# Side-chain swaps in a nanobody against translation initiation factor IF-3

The target was bacterial translation initiation factor IF-3: MVTPPSEPRYNERIRAREVRLIGPDGSQVGVRTTADALVLARELDLDLVEVAPLANPPVCRIMDYGKFRYEEAQKLKESRKKTTHVTVKEVKFRPKIGKGDFDTKVRHMRDFLEDGHKVKVTLQFRGREVAHPELGAKILDAALEQLGSLAKVETQARLEGRNMTMVLSPDKKPVKKSSDKDESQESAPVVENVVQPEETSEVQE

The starting nanobody was: QLQLVESGGGLVQAGGSMRLSCAASRNFDYPLMGWHRQAPGKQRELVAKIKIVTPDYADSVKGRFTISRDNTKNTVYLQMNSLKVEDTAVYYCAASTGVNDFAYWGQGTQVTVSS

The two are predicted to dock like this:
């Protein structure tokens, strides 16, 4: 399985022969050859950037890639200044977890996320359980539902061998409202920065 | 920033079938993806959503529509069967990095069901 690179392909680095082209204003231009898409980007003095390489055909957008990279770098600098003492905590589940144990583990995940840690969620299949990975995925869905706006998925659940793993990072709402009077669960983010497309476990870059 | 691209829309006769696809940016993993629709003169409404594996459907489409996703490609599909004229709408793909509210939206694809 080929994982996408951390940086998108752009201009002559795009390998697909045809792409779904999106204009700089977000309008859909349609399916074009990569050569025609490059001509269009060049005419606008912009770049052709492969934003969804796994789509069929891959999706490309015309944009000023230098400006985009600069803005992403600024967001990353702000995020790194605020990311201190971040670790990755692991929480393990089994497919046939009972309600009490489930609630306890989700509470631990919530505490870790509120403290700013990433959470690696590992669902371990044993024996014949691996034939029914959807049962494990439902448990992860339920955990995500209970965590709500506290978590975003950094790495989507994948079955690898007998383990289904998912990595969560804190969403921008570390402030907890312990009052029952608050009717919104997603409000009041403390930190507004941005996407962190970083690998699991290696945040000391 | 987010690039959600719908495809597969068009004209179809009542009783027919159609499959919509939506490709999402590879820079994000989306635990929640889904489809909304907006008919002329009406408010946008949820059609179907799917978390990692668990789908949920509007009552008006249960039994006729099936949402699925390929998590390795960040792509979501809507299989629409037994289409009715009232299914005519612009269909929007949506996604979120959490599981609560959709934060990202596509530009939409027209589905027209003729009698």
């Amino acid at each position: 399985m080929v994982t996408p690179p951390s940086e998108p392909r752009y201009n002559e680095r795009i390998r697909a022969r045809e792409v779904r082209l999106i204009g700089p204003d977000g309008s859909q231009v349609g399916v074009r050859t990569t050569a025609d898409a490059l001509v269009l980007a060049r005419e606008l003095d912009l770049d052709l950037v492969e934003v969804a390489p796994l789509a069929n055909p891959p999706v490309c957008r015309i944009m000023d890639y230098g400006k985009f990279r600069y803005e992403e770098a600024q967001k990353l600098k702000e995020s790194r200044k605020k990311t201190t003492h971040v670790t990755v905590k692991e929480v393990k589940f089994r497919p046939k977890i009972g309600k009490g144990d489930f609630d306890t583990k989700v509470r631990h995940m919530r505490d870790f996320l509120e403290d700013g840690h990433k959470v690696k969620v590992t669902l371990q299949f044993r024996g014949r359980e691996v034939a029914h990975p959807e049962l494990g995925a439902k448990i992860l869905d339920a955990a995500l539902e209970q965590l709500g706006s506290l978590a975003k998925v950094e790495t989507q659940a994948r079955l690898e061998g007998r383990n289904m793993t998912m990595v969560l990072s804190p969403d921008k709402k570390p402030v907890k409202k312990s009052s029952d009077k608050d009717e919104s669960q997603e409000s009041a983010p403390v930190v507004e920065n941005v996407v962190q497309p970083e690998e699991t476990s290696e945040v000391q870059e | 920033q987010l690039q959600l691209v719908e495809s597969g829309g068009g004209l179809v006769q009542a009783g027919g079938s159609m499959r919509l696809s939506c490709a999402a940016s590879r820079n994000f993993d989306y635990p929640l993806m889904g489809w909304h629709r907006q008919a002329p003169g009406k408010q946008r409404e949820l059609v179907a959503k799917i978390k990692i594996v668990t789908p949920d459907y509007a009552d008006s489409v249960k039994g006729r529509f099936t949402i699925s996703r390929d998590n390795t490609k960040n792509t979501v599909y809507l299989q629409m069967n037994s289409l009715k004229v009232e299914d005519t709408a612009v269909y929007y793909c949506a996604a979120s990095t959490g599981v609560n509210d959709f934060a990202y939206w596509g530009q939409g694809t027209q589905v027209t069901v003729s009698s």

The site lay between a target helix, bearing Ala137, Leu140, Asp141, Leu144 and Glu145, and a neighbouring strand and loop running from Lys152 to Ala157. The nanobody's CDR2 sat against the helix, CDR1 met the strand and loop, and CDR3 touched both helix and strand.

Every structure and outcome here reflects how a predictive model saw the interface, and none was measured in a laboratory. Numbering is sequential along each chain, with no antibody scheme, so residues above 115 always belong to the target. Each design was made from, and compared with, the best one so far, called the template.

## R26F and D29V

With R26F and D29V in CDR1, computed binding went down sharply. Arg26 had made no lasting contact, but Asp29 had rested against target Thr155 and Gln156 and hydrogen-bonded to the Gln156 backbone. Valine's side chain cannot make that bond, a plausible cause, although the swaps came together and the design could not be placed reliably.

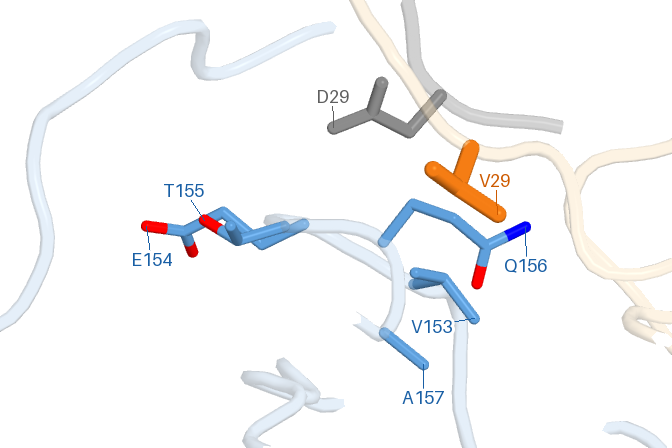
D29V beside target Thr155 and Gln156, with the old side chain gray, the new one orange and target residues blue. Dashes in these pictures mark polar contacts in a single prediction; some don't hold up in repeat predictions, and the text doesn't count them.

## V53F and N100Y

Pairing V53F in CDR2 with N100Y in CDR3 weakened the modelled interaction. Val53 had lain against target Ala137 and Lys138, while Asn100 only grazed Gly148 and Ser149. Either aromatic ring may have been too bulky, but there was no dependable pose to inspect.

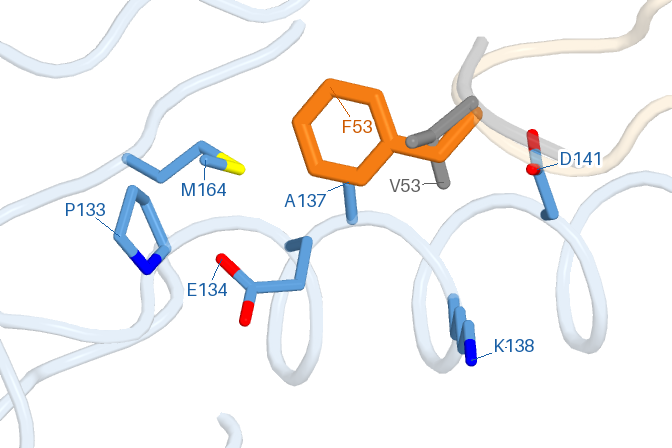
V53F near target Ala137, Lys138 and Asp141.

## K51L

Computed binding went up greatly with K51L in CDR2, and this design became the template. Lys51 had leaned on target Asp141 and formed a salt bridge with Glu145. Leucine gave up the bridge and packed against both residues, while neighbouring Ile52 gained contact with target Ala137. Exposed salt bridges often contribute little, so covering the carbon portions of these acidic side chains may have been worth more.

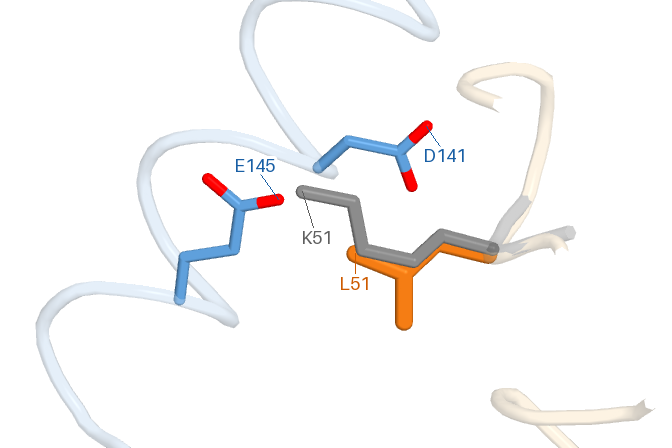
K51L beside target Asp141 and Glu145.

## D29A and I52R

The modelled interaction became much weaker with D29A and I52R, and the pose was uncertain. Ile52 had nestled among target Ala137, Leu140, Asp141 and Leu144, a mostly nonpolar patch that probably suited arginine poorly. Alanine also removed the Asp29 group that bonded to target Gln156, so either swap could have contributed.

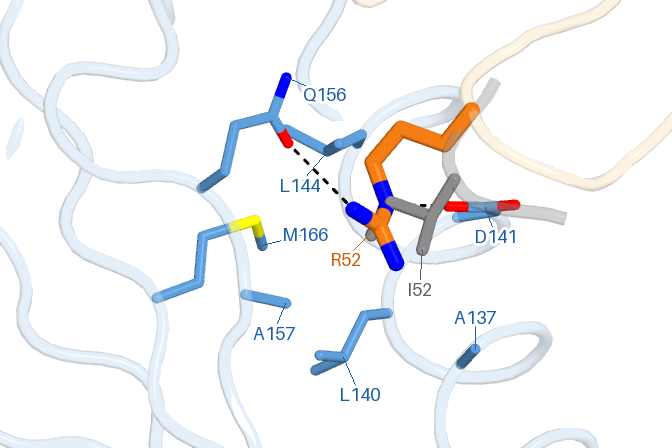
I52R among target Ala137, Leu140, Asp141 and Leu144.

## T54N

T54N, in CDR2, lowered computed binding. Thr54 had hydrogen-bonded to target Asp141 through both backbone and side chain. Asparagine kept the backbone bond and the packing but lost the side-chain bond, suggesting that the placement of threonine's hydroxyl mattered more than polarity alone.

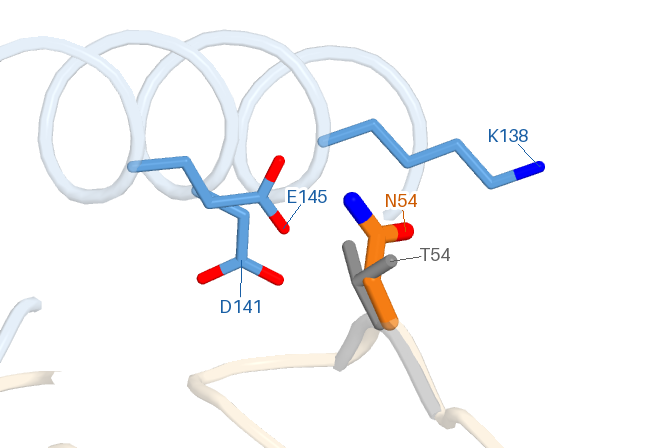
T54N near target Lys138, Asp141 and Glu145.

## Y30S and I52K

After Y30S and I52K, computed binding fell steeply, and no trustworthy pose emerged. Tyr30 had only brushed target Gln156, so putting a charge into Ile52's nonpolar surroundings seemed the likelier cause. An effect of serine on CDR1's shape could not be excluded.

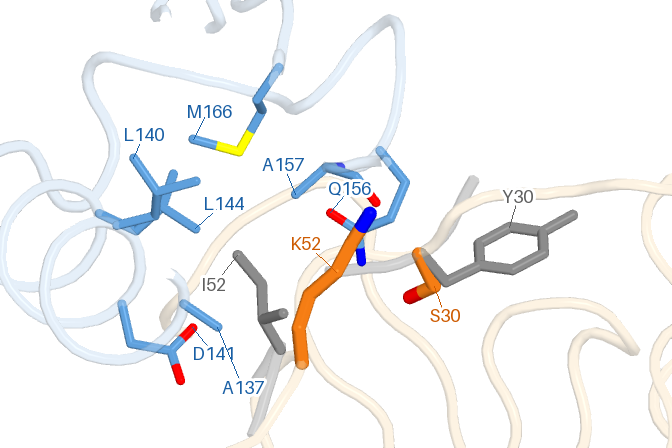
I52K and Y30S with target Leu140, Leu144 and Gln156.

## T54K

Swapping in lysine, T54K, made the modelled interaction weaker. The nanobody shifted, and Lys54 formed a salt bridge with target Glu145 while keeping the backbone bond to Asp141. As with asparagine, the side-chain hydrogen bond to Asp141 disappeared, and the new charge pair apparently did not compensate.

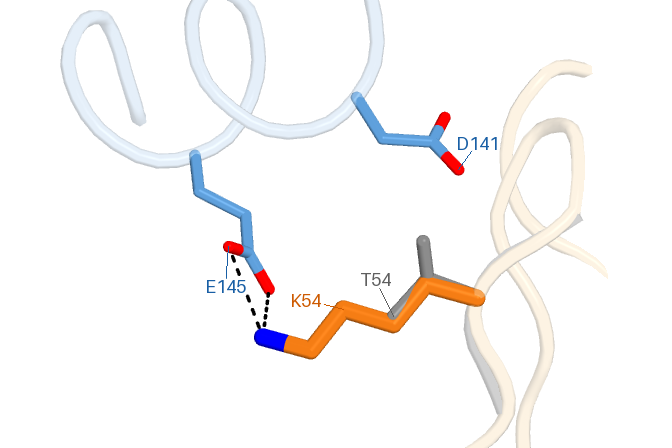
T54K beside target Asp141 and Glu145.

## L51N

L51N sent computed binding far down. Asparagine still touched target Asp141 but no longer Glu145. The pose moved, bringing binder Thr97 against target Lys152 and breaking Asp29's bond to Gln156. Since asparagine is roughly leucine-shaped but polar, the result pointed to a preference for nonpolar surface here.

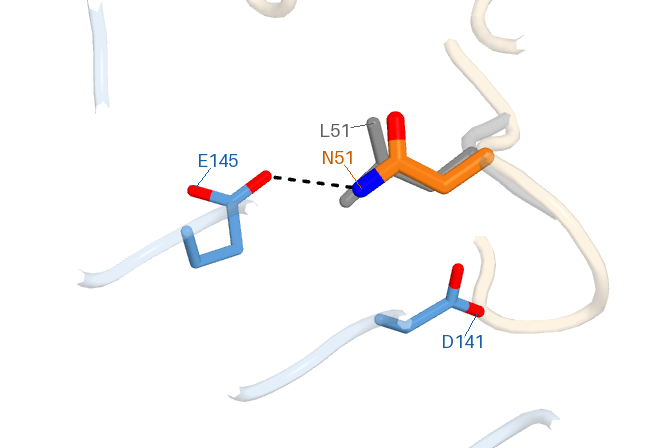
L51N beside target Asp141 and Glu145.

## P31Y

The design carrying P31Y in CDR1 had a much weaker modelled interaction. Pro31 had sat against Val153 on the target strand, whereas tyrosine found no stable partner and the nanobody moved. The ring was probably too large for the space.

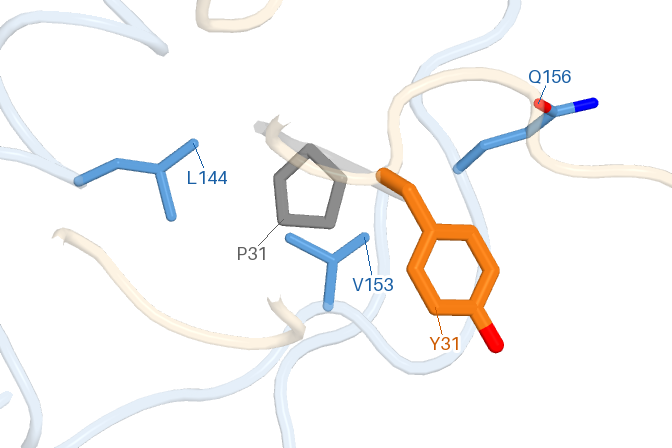
P31Y with target Leu144, Val153 and Gln156.

## L51R

Computed binding went down with L51R. In an altered pose, arginine still lay against target Asp141 and Glu145 but formed no salt bridge. Its carbon stem may have partly imitated leucine, yet, as with the original lysine, a positive charge offered no apparent advantage.

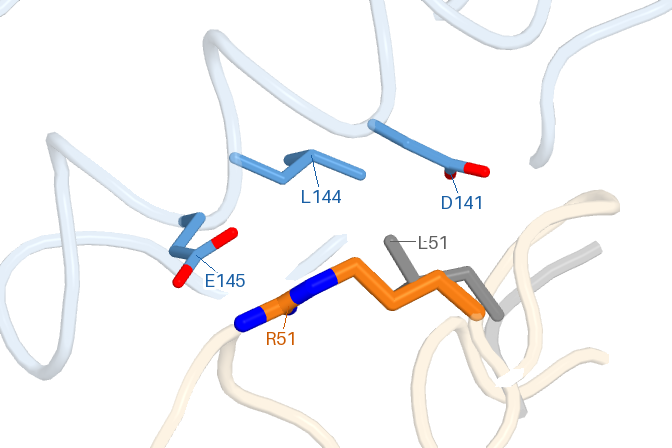
L51R near target Asp141, Leu144 and Glu145.

## P31F and I52M

Together, P31F and I52M weakened the modelled interaction greatly. Phe31 left target Val153 and only skimmed Gln156, while Met52 kept most of isoleucine's contacts but lost Leu144. As the pose changed, binder Tyr30 settled against Gln156 and Asp29 let go of it. The result echoed tyrosine at position 31, though methionine may have shared the blame.

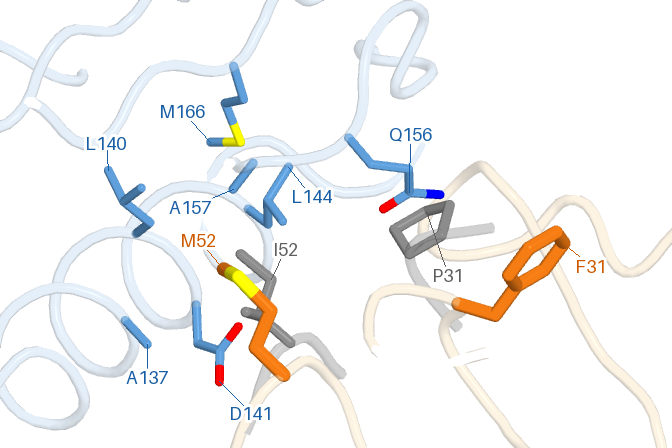
I52M and P31F with target Leu140, Leu144 and Gln156.

## P31L and T97R

Combining P31L with T97R in CDR3 raised computed binding, and both swaps joined K51L in the template. Leu31 kept proline's contact with target Val153 and also reached Leu144, linking nonpolar residues on strand and helix. Arg97 retained the backbone-to-backbone bond with Val153 and added packing and another hydrogen bond there, despite lying near the like charge of target Lys152.

The pose adjusted too: binder Tyr30 and framework Asn71 engaged target Gln156, and Ile52 reached Ala157. Neither swap could be credited alone.

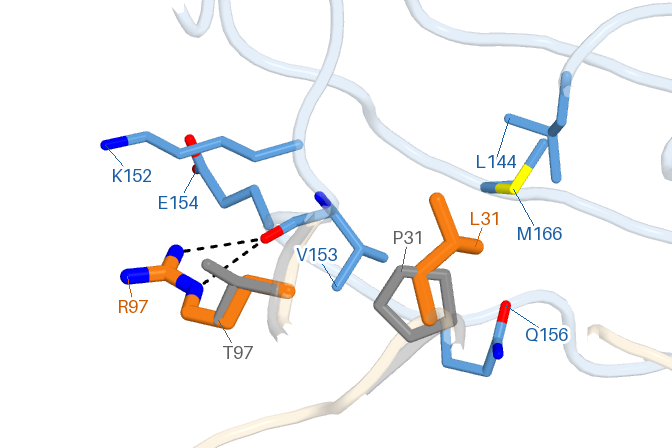
T97R and P31L with target Leu144, Lys152 and Val153.

## L51I and I52V

With L51I and I52V, computed binding dropped sharply, leaving the pose unresolved. Leu51 had covered target Asp141 and Glu145, and Ile52's contacts now stretched from the helix to Ala157 and Met166. Both replacements were hydrophobic, so the cost probably lay in shape: altered branching at 51, shorter reach at 52, or both.

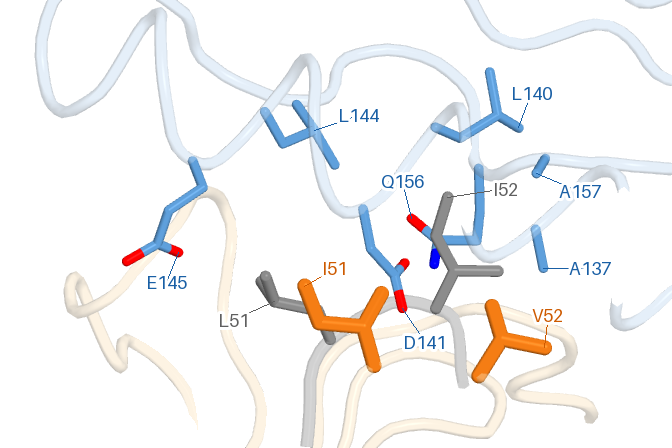
I52V and L51I with target Leu140, Asp141, Leu144 and Glu145.

## I52V and Y104F

The modelled interaction was far weaker when I52V accompanied Y104F, and the nanobody had no reliable placement. Tyr104, in CDR3, had made no consistent target contact. Suspicion therefore fell on valine, which, one carbon smaller than isoleucine, may have underfilled the nonpolar patch.

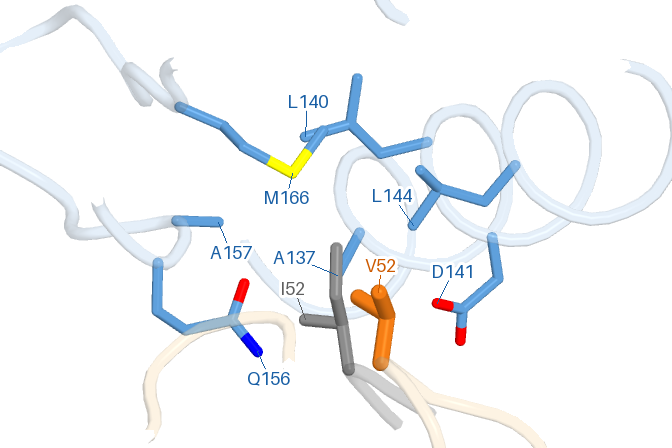
I52V among target Leu140, Leu144, Ala157 and Met166.

## F28S and Y104F

F28S with Y104F left computed binding essentially unchanged, and the template was kept. Neither position held the target before or after. The pose shifted, and Arg97 lost its extra contacts with target Val153 along with its closeness to Lys152. Tolerance of Y104F here strengthened the case against Val52 in the preceding design.

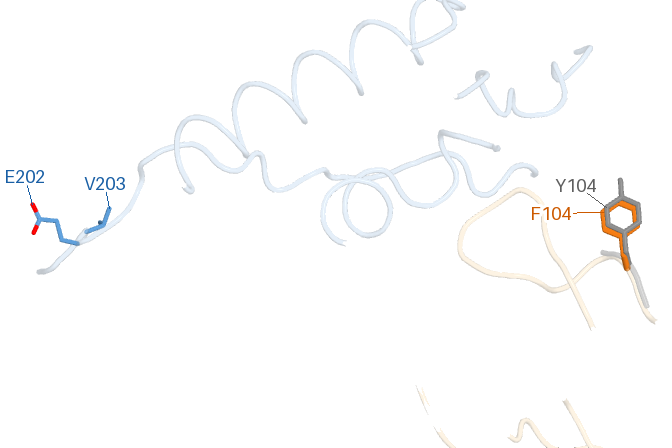
Y104F with target Glu202 and Val203.

## V99A

V99A, in CDR3, weakened the modelled interaction. Val99 had pressed against target Leu144 and Gly148, which alanine scarcely reached, and binder Arg97 lost its extra contacts with Val153. Valine's bulk seemed to help seat CDR3 at the end of the helix.

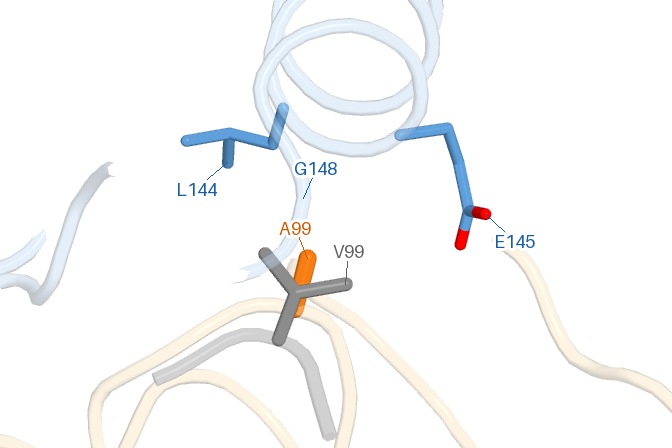
V99A near target Leu144, Glu145 and Gly148.

## R97Q

Computed binding held about level with R97Q, so the template retained arginine. Glutamine preserved only the backbone-to-backbone bond with target Val153. Relief from repulsion by target Lys152 may have offset the lost contacts, or this side chain may simply have mattered little.

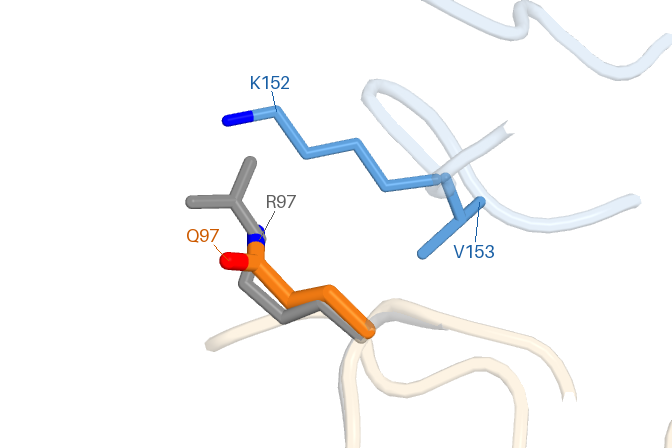
R97Q beside target Lys152 and Val153.

## The final design: P31L, K51L and T97R

The best design overall carried P31L, K51L and T97R: QLQLVESGGGLVQAGGSMRLSCAASRNFDYLLMGWHRQAPGKQRELVAKILIVTPDYADSVKGRFTISRDNTKNTVYLQMNSLKVEDTAVYYCAASRGVNDFAYWGQGTQVTVSS

Its modelled interaction was far stronger than the starting nanobody's. The interface was predicted with confidence and included a salt bridge from binder Asp29 to target Arg158.

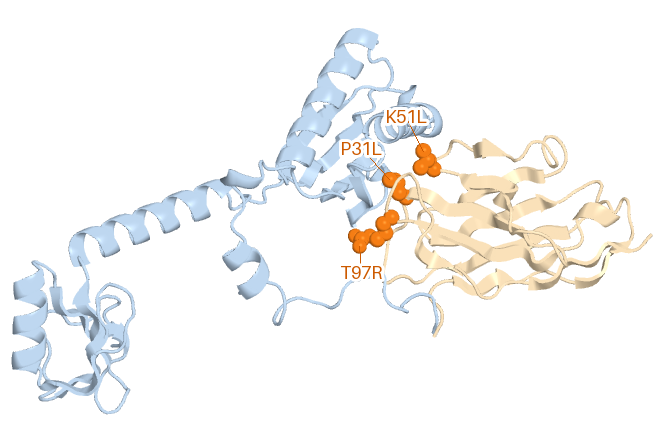
The whole final complex, with the target pale blue, the binder pale orange and side chains that differ from the start as orange spheres.

## What this target wants from a binder

The predictions favored closely fitted aliphatic side chains, even beside the helix's acidic residues. CDR2 carried much of the interface, with Leu51 across target Asp141 and Glu145, Ile52 in the patch around Leu140 and Leu144, and Thr54's hydroxyl joining the backbone of residues 52 to 54 in holding Asp141. Binder Leu31 and Val99 added cover around target Leu144. Along the strand and loop, Asp29 supplied polar contacts, while position 97 made its backbone bond to Val153 with threonine, arginine or glutamine.

The predictions disfavored polar or positively charged residues at 51, aromatic rings at 31, longer polar replacements for Thr54 and trimming Val99. Every design that replaced Ile52 or Asp29 also fared far worse, so both looked worth keeping, although neither was ever changed alone.